The target is a TIGR03792 family protein from Actinomycetota. Its binding site combines a helical stretch, neighboring strands and the loops between them.

Target sequence: MSQVIEMLRFDVARDDRKQWLDVERRVWTGFLRTVPGFLRKETWIDDDDPDAVTVVIWWESLAHWRAVTAEQCAAVDQEMGEWFRPCTMRSWRVERAD

The starting design is an 81-residue helical minibinder: SIKEIIKELARAGLSSEEFKEAIAEEFAESGLTAEEFIELAMEALAEVGLNEHEHLKLVNYAVFFYQRFHGDGDSLAAANQ

The two are predicted to dock like this:
């Protein structure tokens, strides 16, 4: 089974970024650490776009990634509360790892 | 227009699941990237104002889960036949 990479771009105003990063780590990363198939998460800052935060997640397989339900995501985002921010997503299937 | 359709869906009194399904269909048929579609949705929902924050969450989930289960736009076109 190929690994899957999930890339999320969040709209987070620069003035909110430090607090959002702290809350997001506690809430979302806290949840993800309990999820079967979660491998790794990185959070990237784009020096050319201060209102963007990129989150990259490696999943053991497509099936593992698809097993996270909308209900689970909604519960985690309820814990984010007013810190919820919209994001976009792209994904990749890992074809080769050298 | 896609923006006007999103406004009408937001006003329609749909359940959360009905709204997400309708939005996913509009996204799939739009030819837009997720970023473009979500930007239009943000504009549309701001103009309507009704439950804007909750509607934006539902749009985000609809696009997100559409992408997760279809990878791109091609699979949905085949599946809708």
């Amino acid at each position: 089974m190929s690994q899957v990479i999930e890339m999320l771009r969040f709209d987070v105003a620069r003035d909110d970024r430090k607090q959002w990063l702290d809350v997001e780590r506690r809430v979302w990363t806290g949840f993800l650490r309990t999820v079967p198939g979660f491998l790794r998460k990185e959070t990237w800052i784009d020096d050319d776009d201060p209102d963007a935060v990129t989150v990259v997640i490696w999943w053991e397989s497509l099936a593992h990634w698809r097993a996270v339900t909308a209900e689970q995501c909604a519960a985690v985002d309820q814990e984010m509360g007013e810190w919820f921010r919209p994001c976009t997503m792209r994904s990749w299937r890992v074809e080769r790892a050298d | 227009s896609i923006k006007e359709i999103i406004k009408e869906l937001a006003r329609a009194g749909l359940s959360s699941e009905e709204f997400k399904e309708a939005i996913a269909e509009e996204f799939a048929e739009s030819g837009l990237t997720a970023e473009e579609f979500i930007e239009l949705a943000m504009e549309a929902l701001a103009e309507v104002g009704l439950n804007e924050h909750e509607h934006l969450k539902l749009v985000n989930y609809a696009v997100f889960f559409y992408q997760r289960f279809h990878g791109d736009g091609d699979s949905l076109a085949a599946a809708n036949q």

The site includes target W65, R66, A70, C73, A74 and D77 in helices, F84, P86 and C87 in a loop, and E6, L8 and M89 in strands. The binder meets it mainly through helix 4. All structures and changes in binding described here come from computation, not measurement. Each variant is made from, and compared with, the parent sequence, meaning the best design up to that point.

## Variant 1: K57H

Binder K57, in helix 4, lies against target F84. K57H weakens predicted binding. The variant has no reliably modelled pose, so contacts cannot explain the loss, and lysine stays.

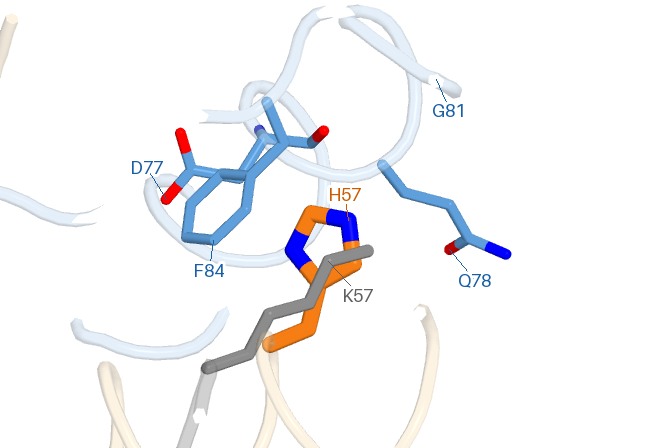
K57H near target D77, Q78, G81 and F84, with the old side chain gray, the new one orange and target residues blue. These views use one predicted model apiece and draw its polar contacts as dashes; the text counts only contacts that most of the models share.

## Variant 2: Y61P

Y61P replaces a helix 4 tyrosine that touches target A74 and hydrogen-bonds to D77. Modelled against the target, the variant shows a loss in affinity and is set aside. Its placement is uncertain, but proline lacks a backbone NH and probably disturbs the helix.

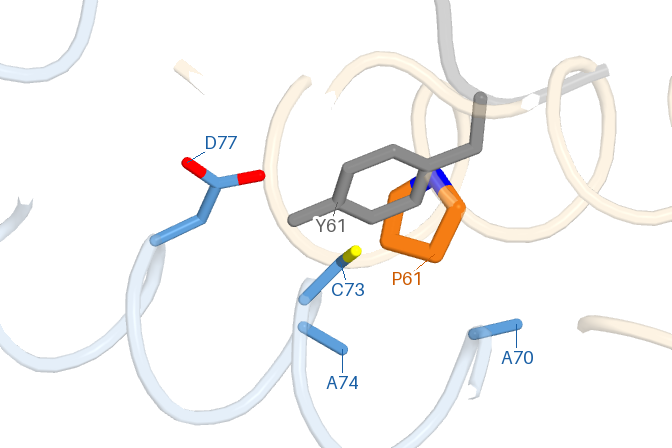
Y61P near target A70, C73, A74 and D77.

## Variant 3: F69D

Binder F69, late in helix 4, rests against target R66 and hydrogen-bonds to it through the binder backbone. Predicted affinity for the F69D variant goes up sharply.

Aspartate keeps the backbone bond and gives up the packing. Binder F64 gains contact with target W65, and binder R68 gains a hydrogen bond to the backbone of target R66. A small, negative side chain plausibly suits the positive arginine better than a bulky ring does. F69D joins the parent sequence.

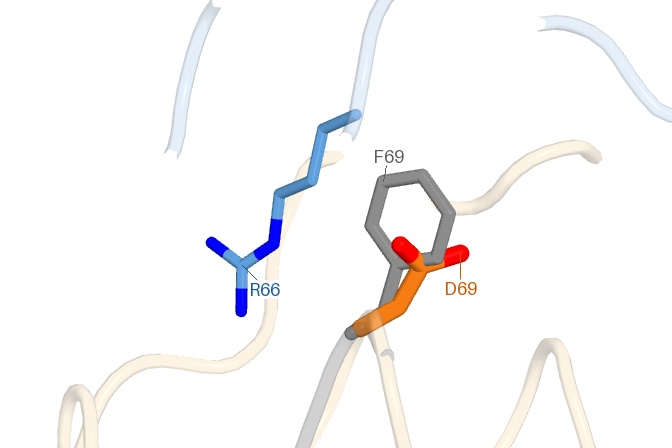
F69D beside target R66.

## Variant 4: F65V

Binder F65, in helix 4, covers target A70 and C73. F65V is predicted to weaken binding greatly and is dropped. No dependable pose emerges. Valine may be too short to reach these small residues, and its branched side chain is also less suited to a helix.

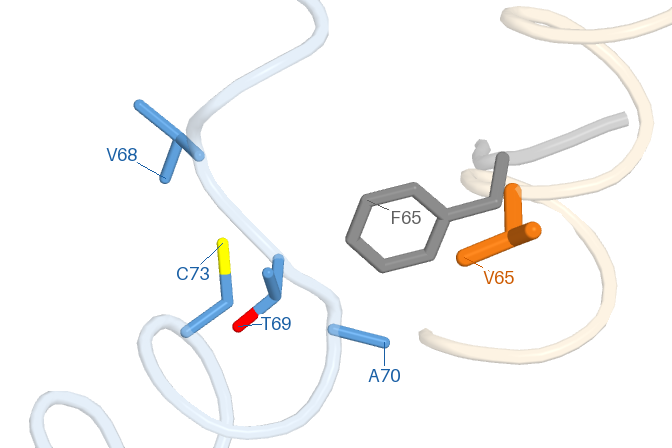
F65V near target V68, T69, A70 and C73.

## Variant 5: Q67E

Q67E alters a helix 4 glutamine that hydrogen-bonds to the backbone of target M89. The computed result is a large loss in affinity, so glutamine stays.

Glutamate only grazes M89. Binder F64 loses contact with target W65, although binder H53 picks up target E82. The likely cause is that glutamate, unlike glutamine, has no side-chain donor to offer a backbone carbonyl.

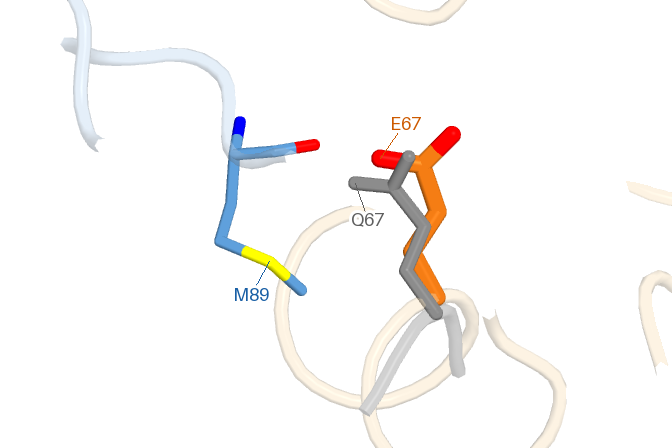
Q67E beside target M89.

## Variant 6: I38T and R68M

Binder I38, in helix 3, brushes target C87 and T88. Binder R68, in helix 4, lies against target W65 and R66 and hydrogen-bonds to the backbone of W65, R66 and V68. With I38T and R68M together, predicted affinity falls steeply, and neither is kept.

The variant cannot be placed with confidence. Methionine cannot reproduce arginine's side-chain hydrogen bonds, which may explain the loss, but I38T could also contribute.

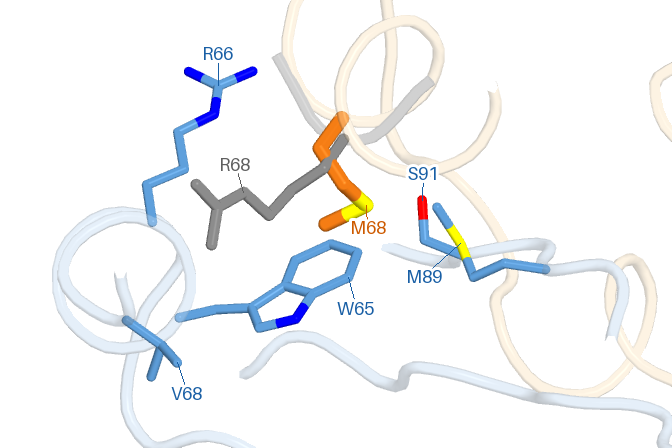
R68M, with the variant laid onto the parent's pose, near target W65, R66, V68, M89 and S91.

## Variant 7: N60I

Binder N60, in helix 4, contacts target F84 and P86 and hydrogen-bonds to the backbone of C87. N60I has essentially no effect on predicted binding, and the parent sequence stands.

Isoleucine retains only the P86 contact. Meanwhile, binder Y61 trades its packing against target D77 for hydrogen bonds to the backbone of C73 and A74, which may offset the loss.

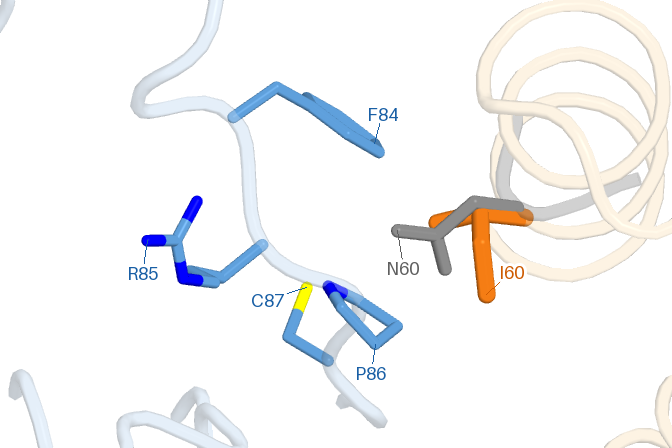
N60I near target F84, R85, P86 and C87.

## Variant 8: I38L and F64Y

I38L changes the helix 3 residue that skims target C87 and T88. F64Y changes a helix 4 ring seated against target E6, L8, W65 and M89. The prediction for the pair is a gain in affinity.

Binder L38 lightly touches target P86, C87 and T88. Binder Y64 still packs against target E6, L8 and M89 and now hydrogen-bonds to E6 and W65. Its hydroxyl plausibly satisfies polar groups bordering a hydrophobic patch, though neither edit is tested alone. Both enter the parent sequence.

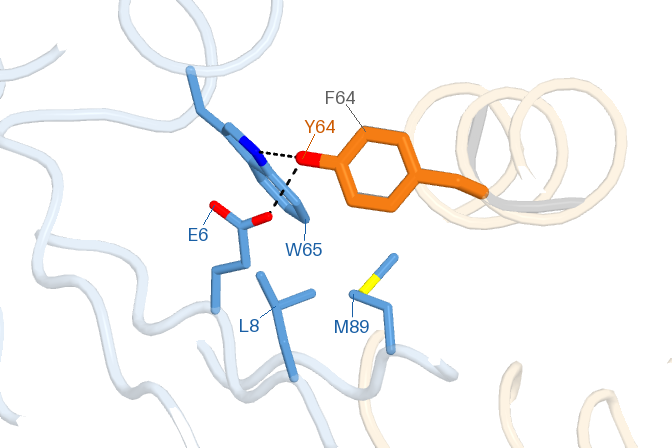
F64Y among target E6, L8, W65 and M89.

## Variant 9: Y64V

Binder Y64 hydrogen-bonds to target E6 and W65 and packs against E6, L8 and M89. Predicted affinity for the Y64V variant goes far down, so tyrosine stays.

Valine reaches only M89, and the binder shifts. Binder F65 gains target T69, while binder D69 loses a salt bridge that it makes with target R66 in the parent. Valine appears too short to fill this part of the site.

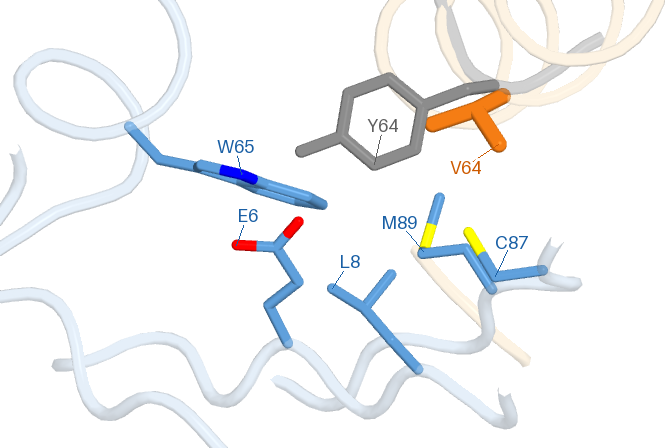
Y64V near target E6, L8, W65, C87 and M89.

## Variant 10: N80G

N80G alters a helix 5 residue with no lasting target contact. Modelling gives no appreciable change in affinity, and the edit is not kept. Glycine makes no stable contact either, consistent with a position outside the interface.

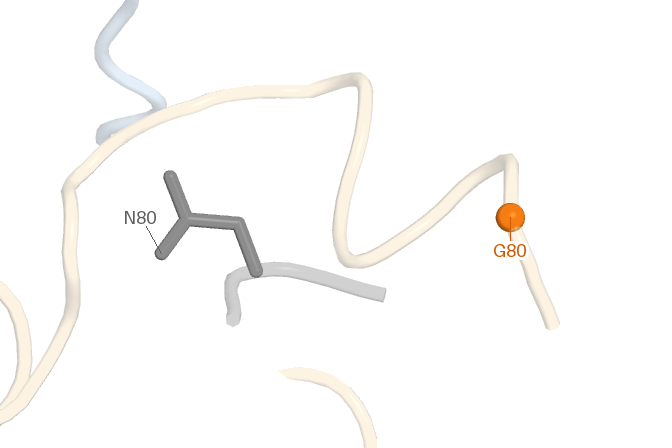
N80G, with the old binder laid onto the new pose and no target residue close enough to draw.

## Variant 11: Y61L

Binder Y61 lies against target A74 and D77 and hydrogen-bonds to D77. Variant Y61L, modelled against the target, shows a gain in affinity.

Leucine settles on target C73 and A74. Binder L38 now packs against target P86, and binder H53 bonds to the backbone of target G81, although binder E17 comes near the like-charged target E71. A compact hydrophobic side chain may fit this helical surface better and let neighboring residues close in. Y61L is carried forward.

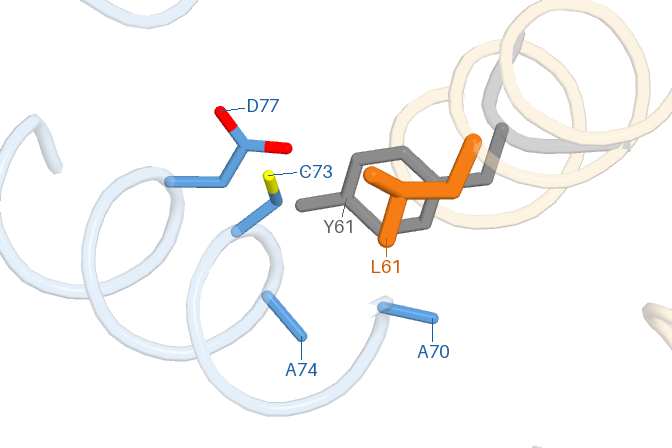
Y61L near target A70, C73, A74 and D77.

## Variant 12: R68Y

Binder R68 hydrogen-bonds to the target backbone at W65, R66 and V68 and rests against W65 and R66. Predicted affinity for the R68Y variant drops sharply, so arginine stays. No trustworthy pose results. A rigid ring with a single hydroxyl probably cannot replace arginine's flexible reach and spread of donors.

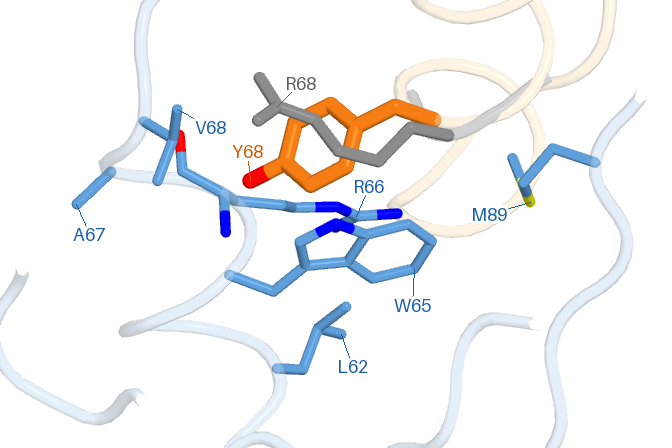
R68Y, with the variant laid onto the parent's pose, near target L62, W65, R66, A67, V68 and M89.

## Variant 13: L76M

Binder L76, in helix 5, makes glancing contact with target S91. L76M has little effect on predicted binding and is not adopted. Methionine instead brushes target R90 and W92, and both side chains seem too peripheral to matter much.

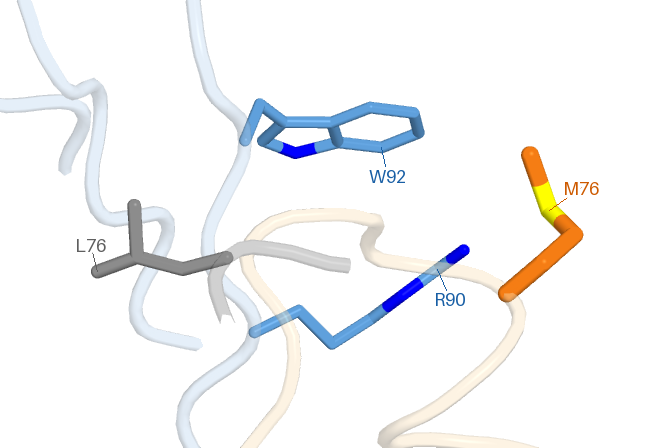
L76M, with the old binder laid onto the new pose, near target R90 and W92.

## Variant 14: K57L

K57L replaces a binder lysine that now lies along target D77 and F84. The computed result is no real change in affinity, and lysine stays.

Leucine keeps both contacts and adds target Q78, while binder E54 loses its hydrogen bond to Q78. Aliphatic packing may matter more here than charge, which would also fit histidine's poorer showing.

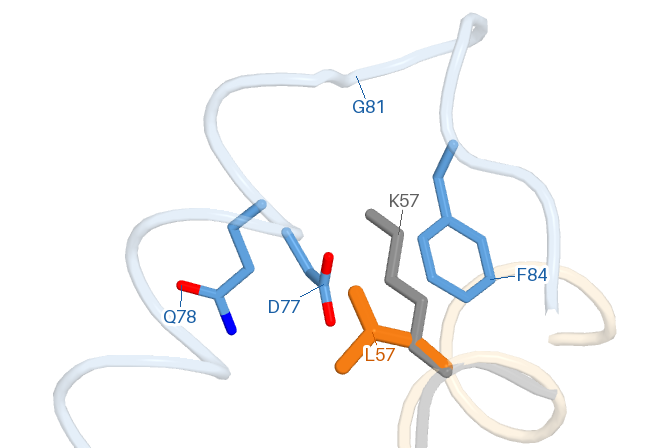
K57L near target D77, Q78, G81 and F84.

## Variant 15: H53L and Y64K

Binder H53, in helix 4, touches target F84 and bonds to the backbone of G81. Binder Y64 engages target E6, L8, W65 and M89. With H53L and Y64K, predicted affinity stays about the same, and the parent sequence is unchanged.

Leucine contacts target E82 and F84, and lysine lies against target C87 and M89 without tyrosine's hydrogen bonds. Binder L56 and Q67 gain packing against target F84 and M89, respectively. Lysine's long chain may partly stand in for the ring, or H53L may mask a loss.

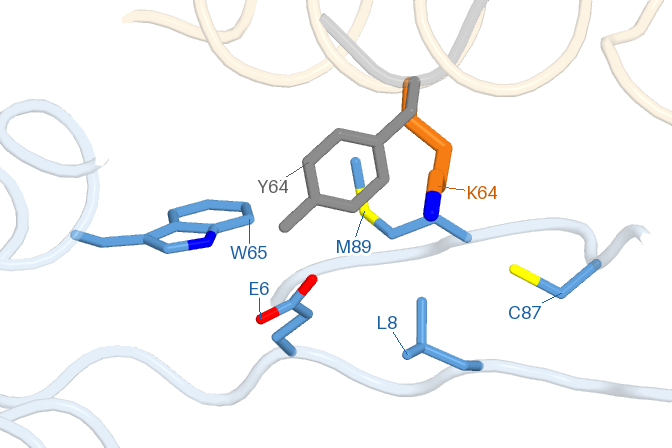
Y64K near target E6, L8, W65, C87 and M89.

## Variant 16: E54P and Y64A

Binder E54, in helix 4, hydrogen-bonds to target Q78, while binder Y64 spans target E6, L8, W65 and M89. Together, E54P and Y64A greatly weaken predicted binding and are discarded.

The pose shifts, proline holds no contact, and alanine scarcely reaches M89. The truncation resembles Y64V, but proline may also strain the helix, so the loss cannot be assigned to either edit.

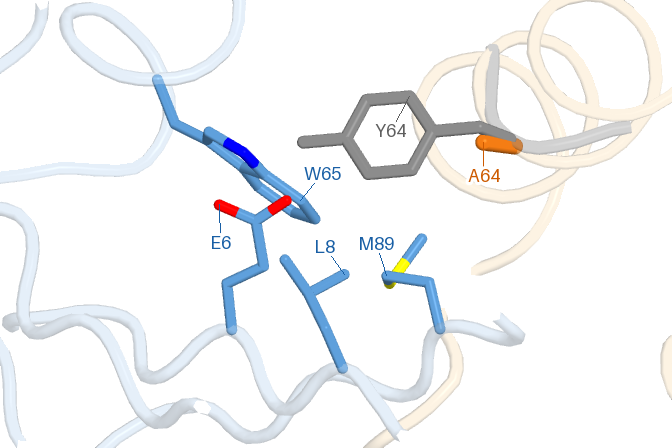
Y64A near target E6, L8, W65 and M89.

## Variant 17: L61A and D74Q

L61A shortens the binder leucine that covers target C73 and A74. D74Q changes a binder loop residue with no persistent target contact. The prediction for the pair is a loss in affinity, and neither is retained.

Neither new residue holds a contact. The binder shifts, and its H53, E54 and K57 lose their links to target G81, Q78 and D77, respectively. Lost leucine packing is the likelier cause, though it is not isolated.

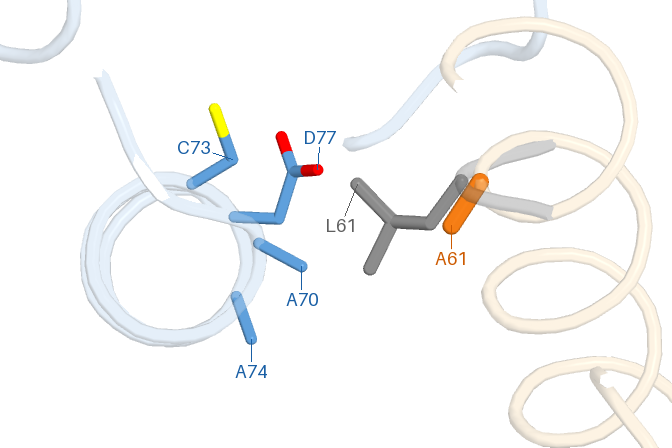
L61A near target A70, C73, A74 and D77.

## Variant 18: N60Y

Binder N60 sits against target F84 and P86 and bonds to the backbone of C87. Predicted affinity for the N60Y variant goes down steeply, so asparagine stays.

Tyrosine contacts target F84 and C87 without the backbone bond, and binder H53, E54 and K57 again lose target G81, Q78 and D77. Because isoleucine gives up the same bond at little cost, the ring's bulk is the more probable problem.

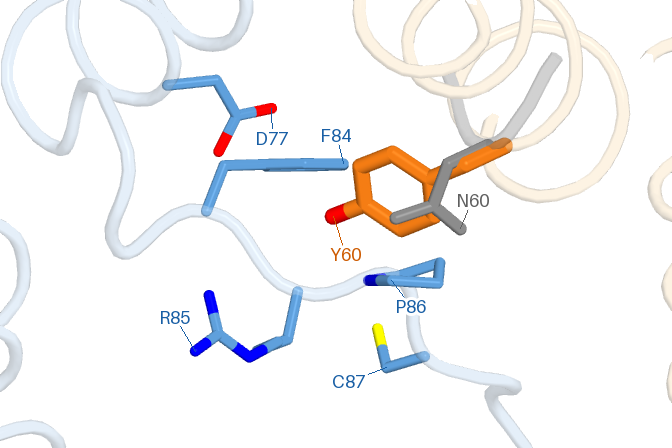
N60Y near target D77, F84, R85, P86 and C87.

## Variant 19: H53K

Binder H53 rests on target F84 and hydrogen-bonds to the backbone of G81. H53K leaves predicted binding essentially unchanged and is not kept. Lysine merely grazes target E82, suggesting that histidine's contacts contribute little.

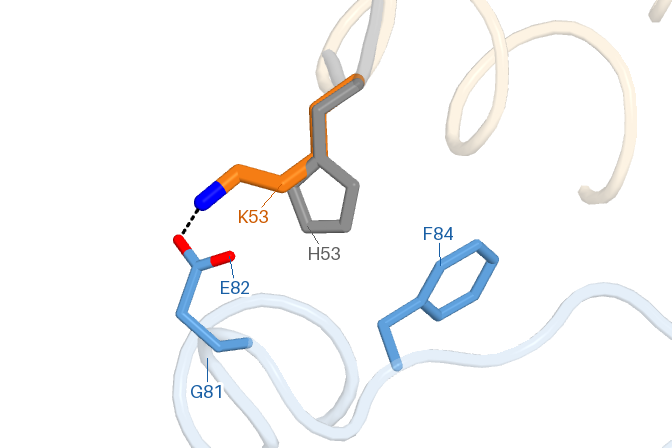
H53K near target G81, E82 and F84.

## The final design and the target's preferences

The best design overall is variant 11, which carries I38L, Y61L, F64Y and F69D. Its interface is modelled with confidence, and its predicted binding is far better than that of the starting design.

Final sequence: SIKEIIKELARAGLSSEEFKEAIAEEFAESGLTAEEFLELAMEALAEVGLNEHEHLKLVNLAVYFYQRDHGDGDSLAAANQ

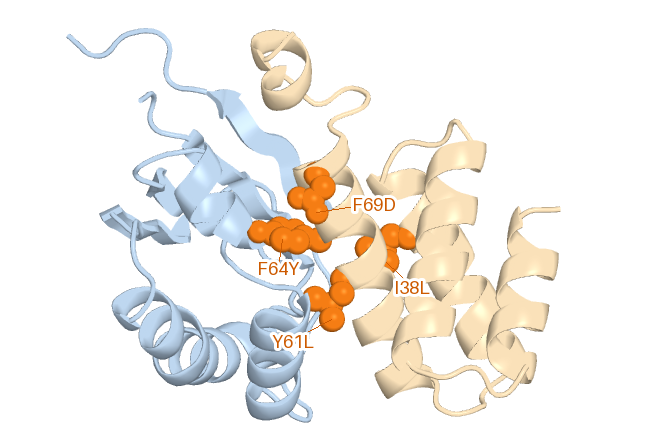
The final complex, with the target pale blue, the binder pale orange and side chains that differ from the start as orange spheres.

The predictions favor a binder whose helix 4 combines hydrogen bonds to the target backbone with well-sized hydrophobic side chains. Binder R68 supplies donors to the backbone around target W65 to V68, and binder Q67 bonds to the backbone of target M89. Phenylalanine is favored at binder position 65, over target A70 and C73, and leucine at 61, over target C73 and A74. Position 64 appears to need length: tyrosine, introduced alongside L38, both packs and hydrogen-bonds, while lysine is tolerated in combination with H53L. At position 69, beside target R66, aspartate is strongly preferred to phenylalanine.

Binder position 60 accepts asparagine or isoleucine, 57 accepts lysine or leucine, and 53, 76 and 80 tolerate the substitutions tried. The predictions disfavor short side chains at 64 and 65, proline and probably alanine at 61, a bulky ring at 60, histidine at 57, glutamate at 67 and replacement of the arginine at 68.